Client: The target is a DUF2384 domain-containing protein from Parvibium lacunae: MRSSNLHQSMSDPIDMQEGTLMDAISILKNEYPGDEAWVNYLSVFADNLDAQDDKSQYLAVIPDKQLAAILAVKMGKNATIWFSSPCSALEKRTPKDVFENEPMGGRVLRTLLMRMPI

The starting design is a 76-residue minibinder: SEEERIAERLVRENREVLLALARHYVRMPLRPSEREIAGLFEDFAEWHLGIEDERVIRAFGREAGRVVQEEVRRLQ

Predicted starting complex, target first:
């Protein structure tokens, strides 16, 4: 029996937001605000990014320099664990799985980070 | 339920974060749905607040999603 979160049709135009929630990842990908927005987002953290110690431990798990840097700043030692753990905003897929296996998965993660509460 | 009571308390304790996010969302051309917001706050509860009980995490996400969307509507 279906409730308010039971949208099935991905093609219904006006009702797409709930019907595409099986596509939370597609929503994040499509709502990526662009590379300029991402650069501006990173600039908010510029001093912290410049102050980081050895980044090799993060890059061993997070194979993108900007993602590794921003996650290290925002989450510290939890960054690599978070990257490898199920994420509710990604429908319980891990950020690692999305990054490696989803077409344009990097955009998905960038959009997610720019939307997160902190 | 107990989980819902805890969730309501946690939302009150983090109200500034919720309201700040609502102000951010109202300016976006495409805003996250209540369900999407709930998922973001489940992650916030787990990774920022350190909550381990999944029932509490889900209840918090639902309540936070509801409150943020109410605030977005109010700000319009």
């Amino acid at each position: 029996m279906r409730s308010s979160n039971l949208h099935q049709s991905m093609s219904d135009p006006i009702d797409m937001q709930e019907g595409t929630l099986m596509d939370a990842i597609s929503i994040l990908k499509n709502e990526y605000p662009g590379d300029e927005a991402w650069v501006n987002y990173l600039s908010v953290f510029a001093d912290n990014l410049d102050a980081q110690d050895d980044k090799s431990q993060y890059l061993a798990v997070i194979p993108d320099k900007q993602l590794a840097a921003i996650l290290a700043v925002k989450m510290g030692k939890n960054a690599t664990i978070w990257f490898s753990s199920p994420c509710s905003a990604l429908e319980k897929r891990t950020p690692k799985d999305v990054f490696e296996n989803e077409p344009m998965g990097g955009r998905v993660l960038r959009t997610l980070l720019m939307r997160m509460p902190i | 339920s107990e989980e819902e009571r805890i969730a309501e308390r946690l939302v009150r304790e983090n109200r500034e974060v919720l309201l700040a996010l609502a102000r951010h969302y109202v300016r976006m051309p495409l805003r996250p749905s209540e369900r999407e917001i709930a998922g973001l706050f489940e992650d916030f509860a787990e990774w920022h607040l350190g909550i381990e009980d999944e029932r509490v995490i889900r209840a918090f996400g639902r309540e936070a999603g509801r409150v943020v969307q109410e605030e977005v509507r109010r700000l319009q």

What is the site like?

Consultant: The target's helices contribute Ile27, Glu31, Lys74, Met75, Asn78, Ile81, Trp82, Leu112, Met114 and Arg115. Its loops add Leu21, Met22, Ser85, Cys87 through Ala89, and Met116 through Ile118. Every structure and outcome here is computed rather than measured. Each step is compared with the parent sequence, meaning the best design so far.

Client: Does changing the binder's Phe41 to Ala make it a better or a worse binder?

Consultant: A worse one, by prediction. Alanine removes an aromatic ring from helix 2, but neither the starting design nor this variant has a reliable placement on the target, so contacts cannot explain the result.

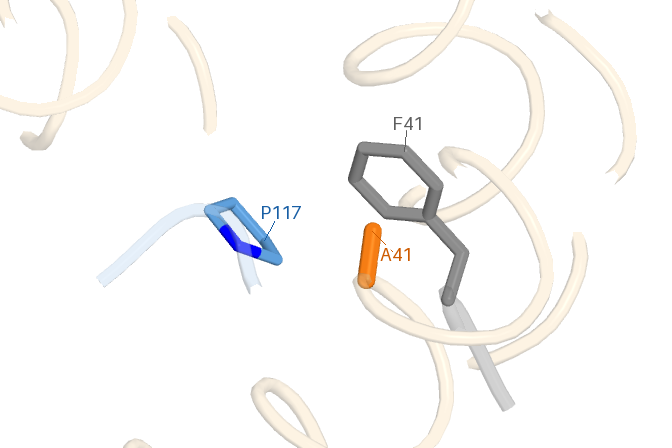
Phe41 to Ala near target Pro117, with the old side chain gray, the new one orange and target residues blue. In every panel, a dashed line is a polar contact in that particular model; the text counts only contacts that most of the models share.

Client: True or false: Phe44 to Leu changes binding very little.

Consultant: False; predicted binding deteriorates. This helix 2 position stays hydrophobic but loses its ring. With neither version placed convincingly, I cannot point to a lost contact.

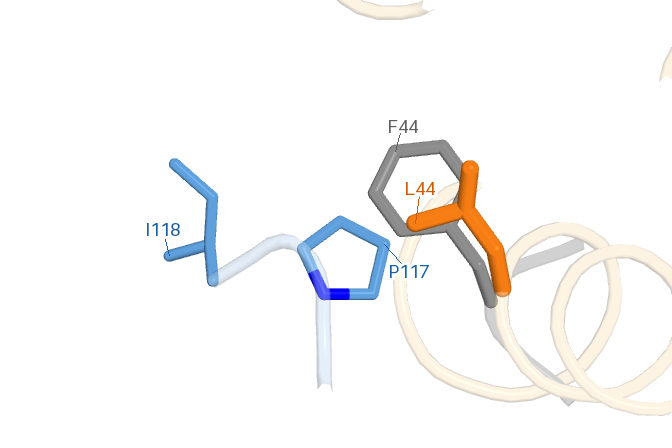
Phe44 to Leu, with target Pro117 and Ile118.

Client: Does Tyr25 to Gln strengthen the binder's hold?

Consultant: No, modelled binding gets weaker. A flexible amide replaces an aromatic side chain in helix 1, and the docking remains too uncertain to say why that hurts.

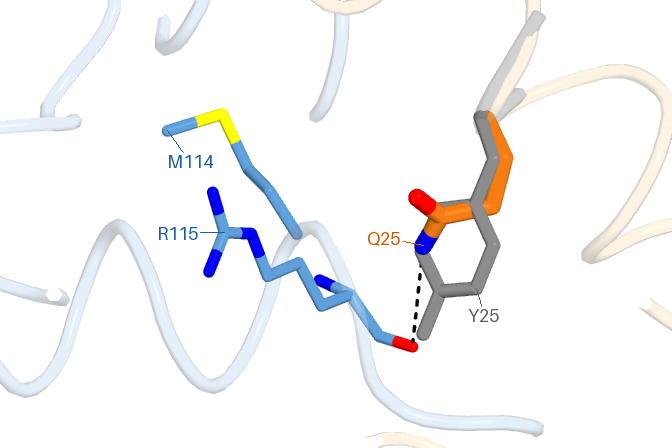
Tyr25 to Gln near target Met114 and Arg115, with the old binder overlaid on the new pose.

Client: Would Phe41 to Tyr be preferred over the parent sequence?

Consultant: No, the parent is predicted to bind better. Both poses are uncertain, but since removing the ring and adding a hydroxyl each do harm, position 41 may prefer a large, wholly nonpolar side chain.

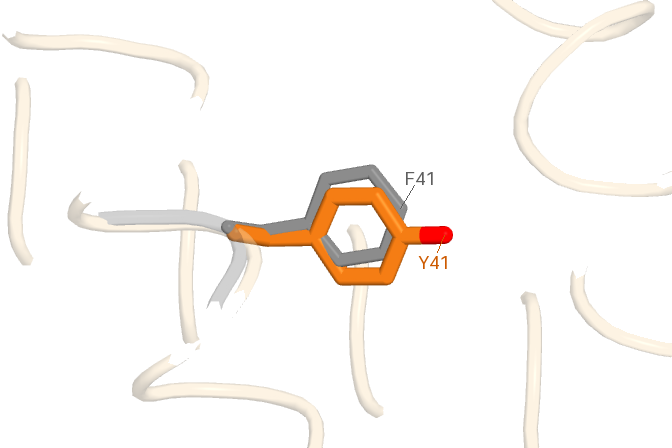
Phe41 to Tyr, with the old binder overlaid on the new pose.

Client: Does Glu52 to Arg compromise recognition of the target?

Consultant: No, predicted recognition improves, and the binder now adopts a credible pose. Arg52 sits in a loop without any consistent target contact, so the charge reversal may act indirectly, perhaps through the binder's own electrostatics. It joins the parent sequence.

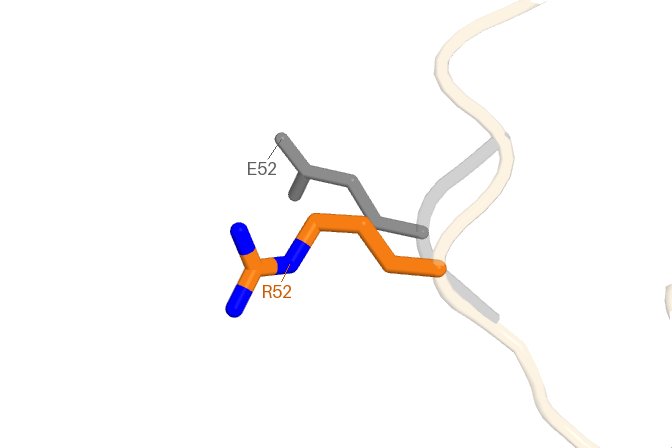
Glu52 to Arg, with no target residue near enough to show.

Client: After Arg66 to Tyr, does the design bind more or less avidly?

Consultant: Less avidly, the prediction suggests. Arg66, in helix 3, has no regular partner on the target, yet with tyrosine the placement becomes uncertain. The contacts leave this unexplained.

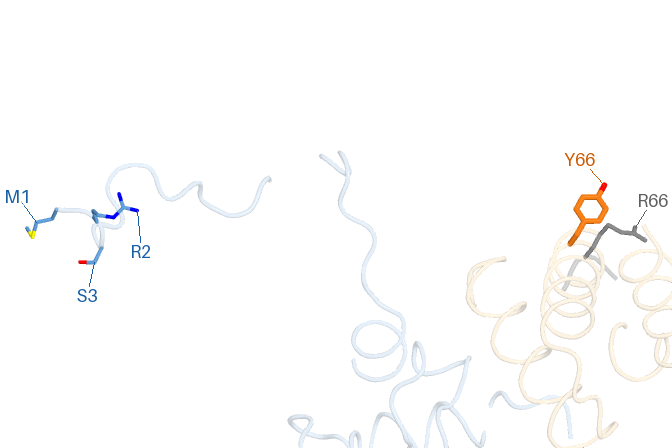
Arg66 to Tyr, with target Met1, Arg2 and Ser3.

Client: Is the binder better or worse with His48 to Tyr?

Consultant: Worse, as modelled. His48 in helix 2 rests against target Ile118, and the variant lacks a dependable pose. The larger ring may fit that spot poorly.

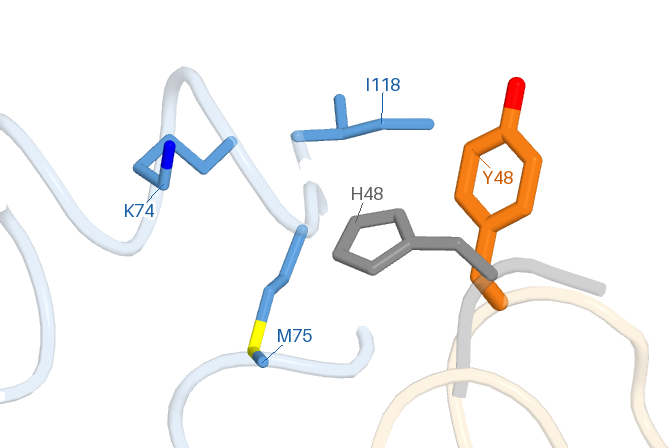
His48 to Tyr, with target Lys74, Met75 and Ile118.

Client: True or false: Glu42 to Leu makes little difference.

Consultant: False; predicted binding deteriorates sharply. Glu42 in helix 2 only grazes target Ser88, yet leucine leaves the docking unresolved. A polar group probably suits the serine better, though so light a contact hardly explains so large a loss.

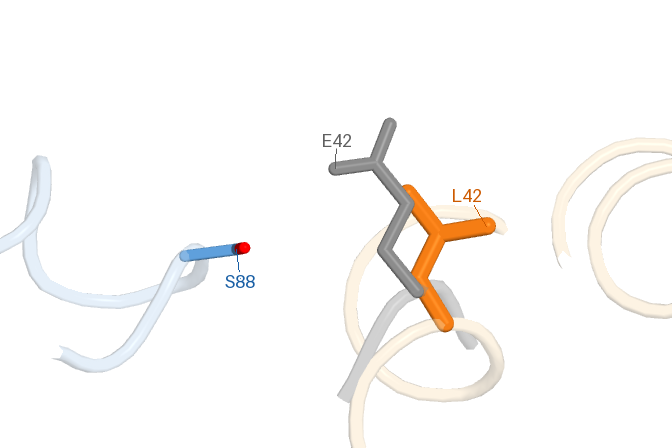
Glu42 to Leu, with target Ser88.

Client: Does Phe44 to Val tighten the hold on the target?

Consultant: No, computed binding gets much weaker. In the current parent sequence, Phe44 lies against target Pro117 and Ile118; with valine, no clear pose emerges. A short, branched side chain probably cannot cover that nonpolar patch, and it suits a helix less well.

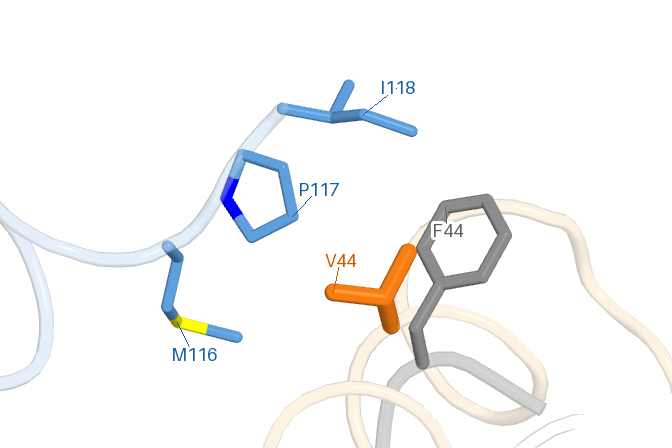
Phe44 to Val, with target Met116, Pro117 and Ile118.

Client: Would the Glu36 to Tyr variant be preferred for engaging the target?

Consultant: No, the parent is expected to bind far better. Glu36 in helix 2 touches target Ile27 and forms a salt bridge with target Arg115, despite the like charge of target Glu31 nearby. Tyrosine cannot supply that charge pairing, which may be why the placement becomes unreliable.

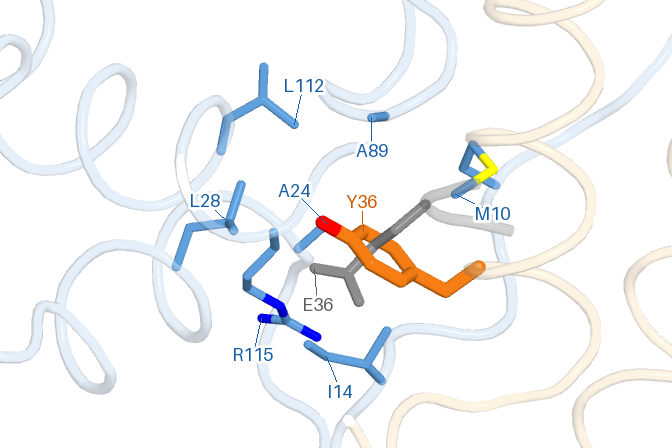
Glu36 to Tyr, with target residues including Ala24, Leu28, Leu112 and Arg115.

Client: Does Glu70 to Pro compromise recognition?

Consultant: Yes, severely, according to the prediction. Glu70 makes no lasting target contact, yet the variant has no trustworthy pose. Proline lacks the backbone hydrogen-bond donor a helix uses, so I suspect it disrupts helix 3.

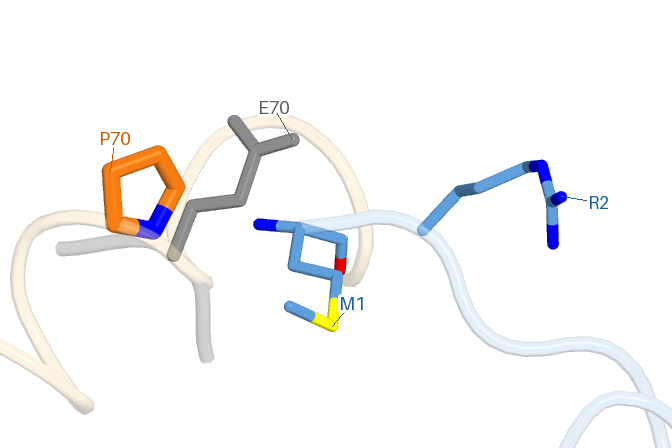
Glu70 to Pro near target Met1 and Arg2, with the variant overlaid on the earlier pose.

Client: With Asp43 to Trp, is binding more or less avid?

Consultant: Far less avid, as computed. Asp43 in helix 2 nestles against target Cys87 and Ser88 and hydrogen-bonds to the backbone of target Ser88 and Ala89. A small carboxylate suits a loop's backbone amides. Bulky tryptophan presumably cannot reproduce that fit, and the docking becomes doubtful.

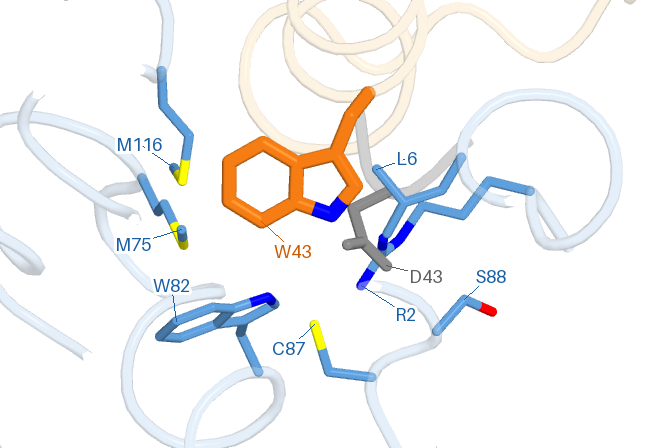
Asp43 to Trp, with target residues including Trp82, Cys87 and Ser88.

Client: Can you assess whether Gly39 to Pro gives a better or a worse binder?

Consultant: A far better one, by prediction. Gly39 in helix 2 merely brushes target Ser88 and Ala89, whereas proline sits against both, although binder Leu40 loses its contact with target Met116. The ring plausibly fills a gap and stiffens the backbone, so proline's effect seems to depend on location. Pro39 is carried forward alongside Arg52.

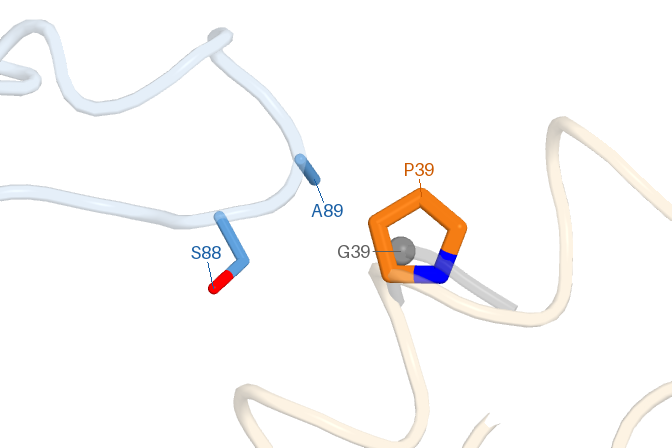
Gly39 to Pro, with target Ser88 and Ala89.

Client: True or false: Gly65 to Ala leaves binding about the same.

Consultant: False; modelled binding improves. Neither residue engages the target consistently, so contacts offer no explanation. Alanine favors helices more than glycine does and may steady helix 3. The parent sequence takes on Ala65 too.

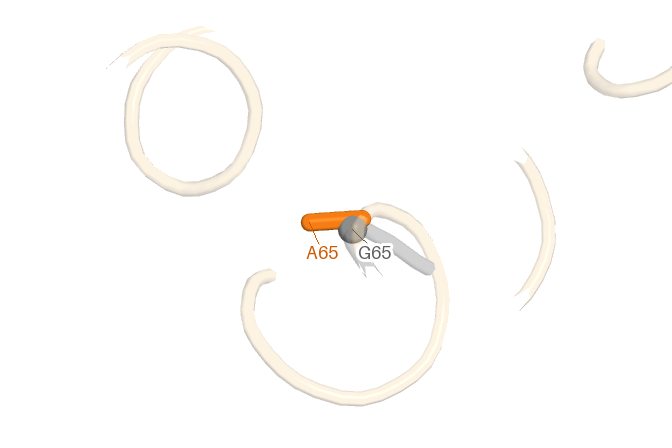
Gly65 to Ala, with no target residue near enough to show.

Client: Does Glu36 to Trp strengthen the binder's grip?

Consultant: No, it is predicted to be much weaker. Trp36 contacts target Ala24, Ile27, Leu28 and Arg115, but the salt bridge is gone and the binder shifts. Binder Met28 now touches target Arg115, and binder Asp43 gains a hydrogen bond to target Trp82. However, Asp43 loses its packing against target Cys87 and Ser88 and its bond to the latter's backbone. Both aromatic substitutions at position 36 suggest that charge matters more there than added surface.

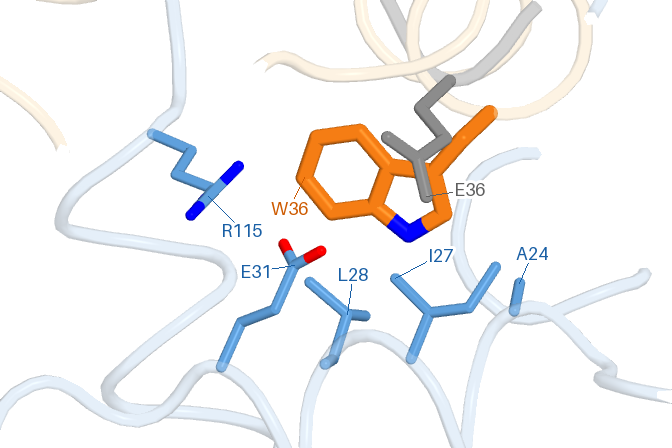
Glu36 to Trp, with target Ala24, Ile27, Leu28, Glu31 and Arg115.

Client: Would you favor Trp47 to Asp over the parent sequence?

Consultant: No, the parent binds far better in the predictions. From helix 2, Trp47 spreads across target Met75, Asn78, Ile81, Trp82 and Ser85. Small, charged aspartate is unlikely to cover that partly hydrophobic surface, and the variant has no convincing placement.

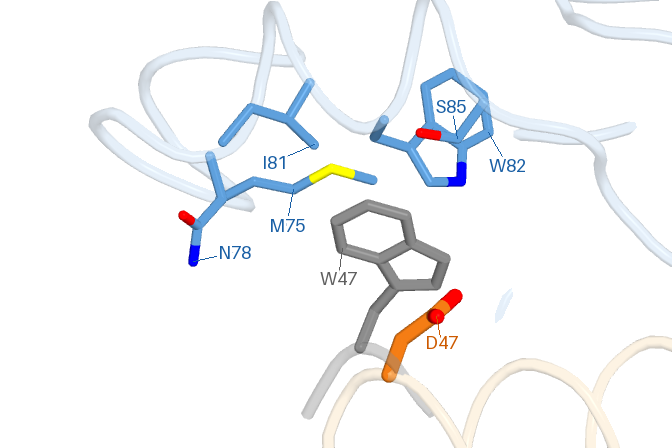
Trp47 to Asp, with target Met75, Asn78, Ile81, Trp82 and Ser85.

Client: In this parent sequence, does Phe44 to Leu compromise recognition?

Consultant: Yes, predicted recognition suffers greatly. The ring's contacts with target Pro117 and Ile118 give way to an uncertain pose. Leucine is hydrophobic and comfortable in helices, so taken with valine, it points to a need for phenylalanine's size or flat face.

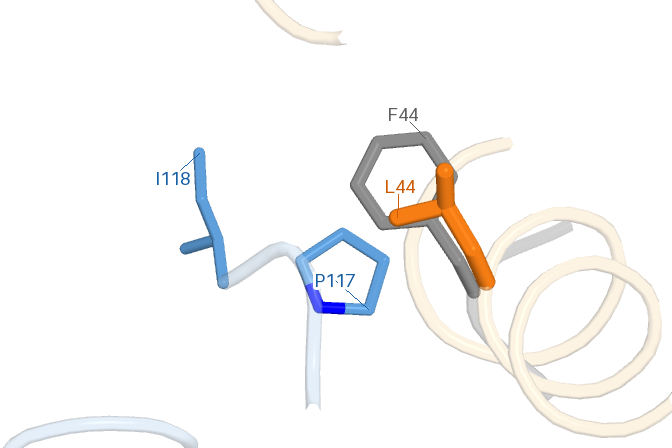
Phe44 to Leu, with target Pro117 and Ile118.

Client: After Leu40 to Arg, is the target bound more or less avidly?

Consultant: Much less avidly, as modelled. Leu40 in helix 2 leans on target Arg115, while the variant cannot be placed reliably. The substitution likely trades nonpolar packing for repulsion between positive charges.

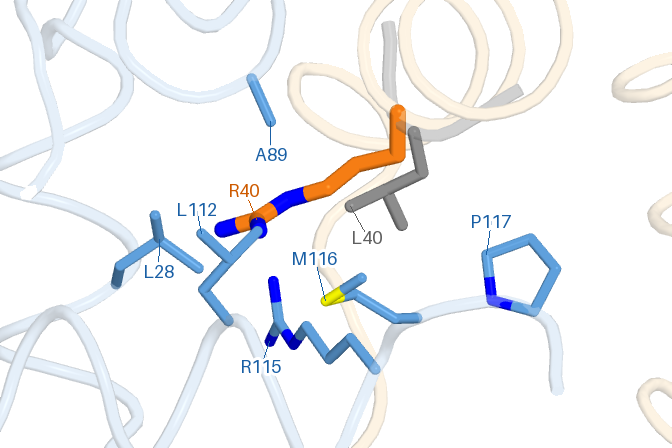
Leu40 to Arg, overlaid on the earlier pose, with target residues including Leu112, Arg115 and Met116.

Client: Does Tyr25 to Gln make the current parent sequence a better or a worse binder?

Consultant: A far worse one, by prediction. Tyr25 lies against target Arg115 and hydrogen-bonds to its backbone, whereas glutamine keeps no stable target contact, perhaps for lack of reach. Binder Asp43 also gains a hydrogen bond to target Trp82, but loses its packing against target Cys87 and Ser88 and its bond to the backbone of target Ala89.

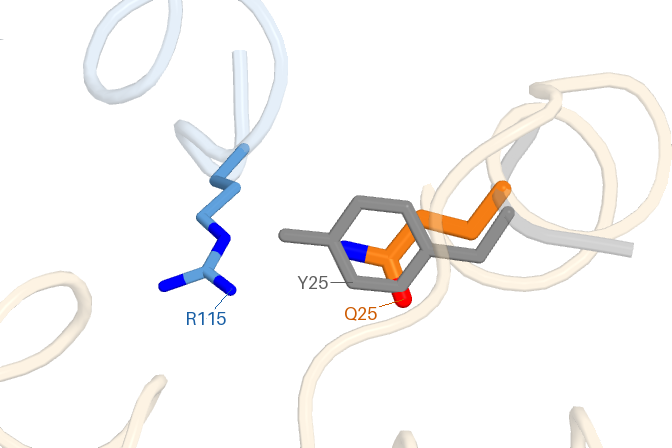
Tyr25 to Gln near target Arg115, with the old binder overlaid on the new pose.

Client: Which design is best overall?

Consultant: The one combining Glu52 to Arg, Gly39 to Pro and Gly65 to Ala, which is predicted to bind far better than the start, with a confidently modelled interface: SEEERIAERLVRENREVLLALARHYVRMPLRPSEREIAPLFEDFAEWHLGIRDERVIRAFGREAARVVQEEVRRLQ

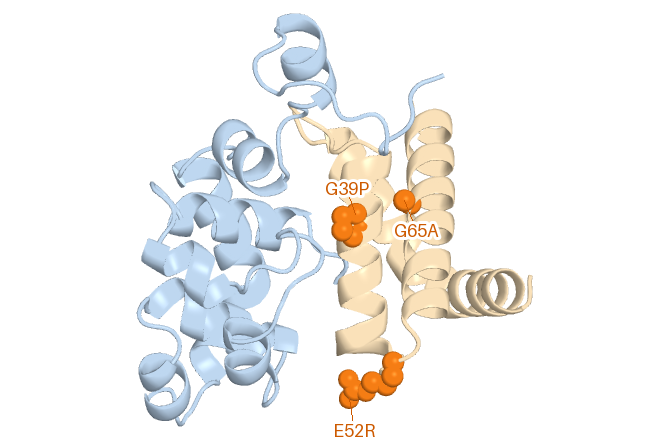
The final complex, with the target pale blue, the binder pale orange and side chains that differ from the start as orange spheres.

Client: So what does this target want from a binder?

Consultant: The predictions favor nonpolar cover for target Pro117 and Ile118, supplied by binder Val17, Leu21, Phe41 and Phe44, with His48 alongside. They also favor a broad aromatic, binder Trp47, against the surface around target Ile81 and Trp82.

Around target Arg115, they favor an acid at binder position 36, a nonpolar side chain at 40 and a tyrosine at 25 that reaches the backbone. Binder His24 bonds to the backbone of target Met114, though like Val17 and Leu21 it is untested by substitution.

The target's Cys87 to Ala89 loop is best served by compact packing from binder Pro39 and hydrogen bonds from binder Asp43 and Glu42, the latter reaching target Ser88 in the final design. Away from the interface, binder Arg52 and Ala65 appear to help indirectly, and Arg66 is preferred to tyrosine.

The predictions disfavor shrinking the interface aromatics, putting tyrosine at 41 or 48, replacing the interface acids with bulky uncharged residues, adding positive charge at 40 and placing proline at 70. Extra contacts are no guarantee of better predicted binding when they displace well-matched polar ones.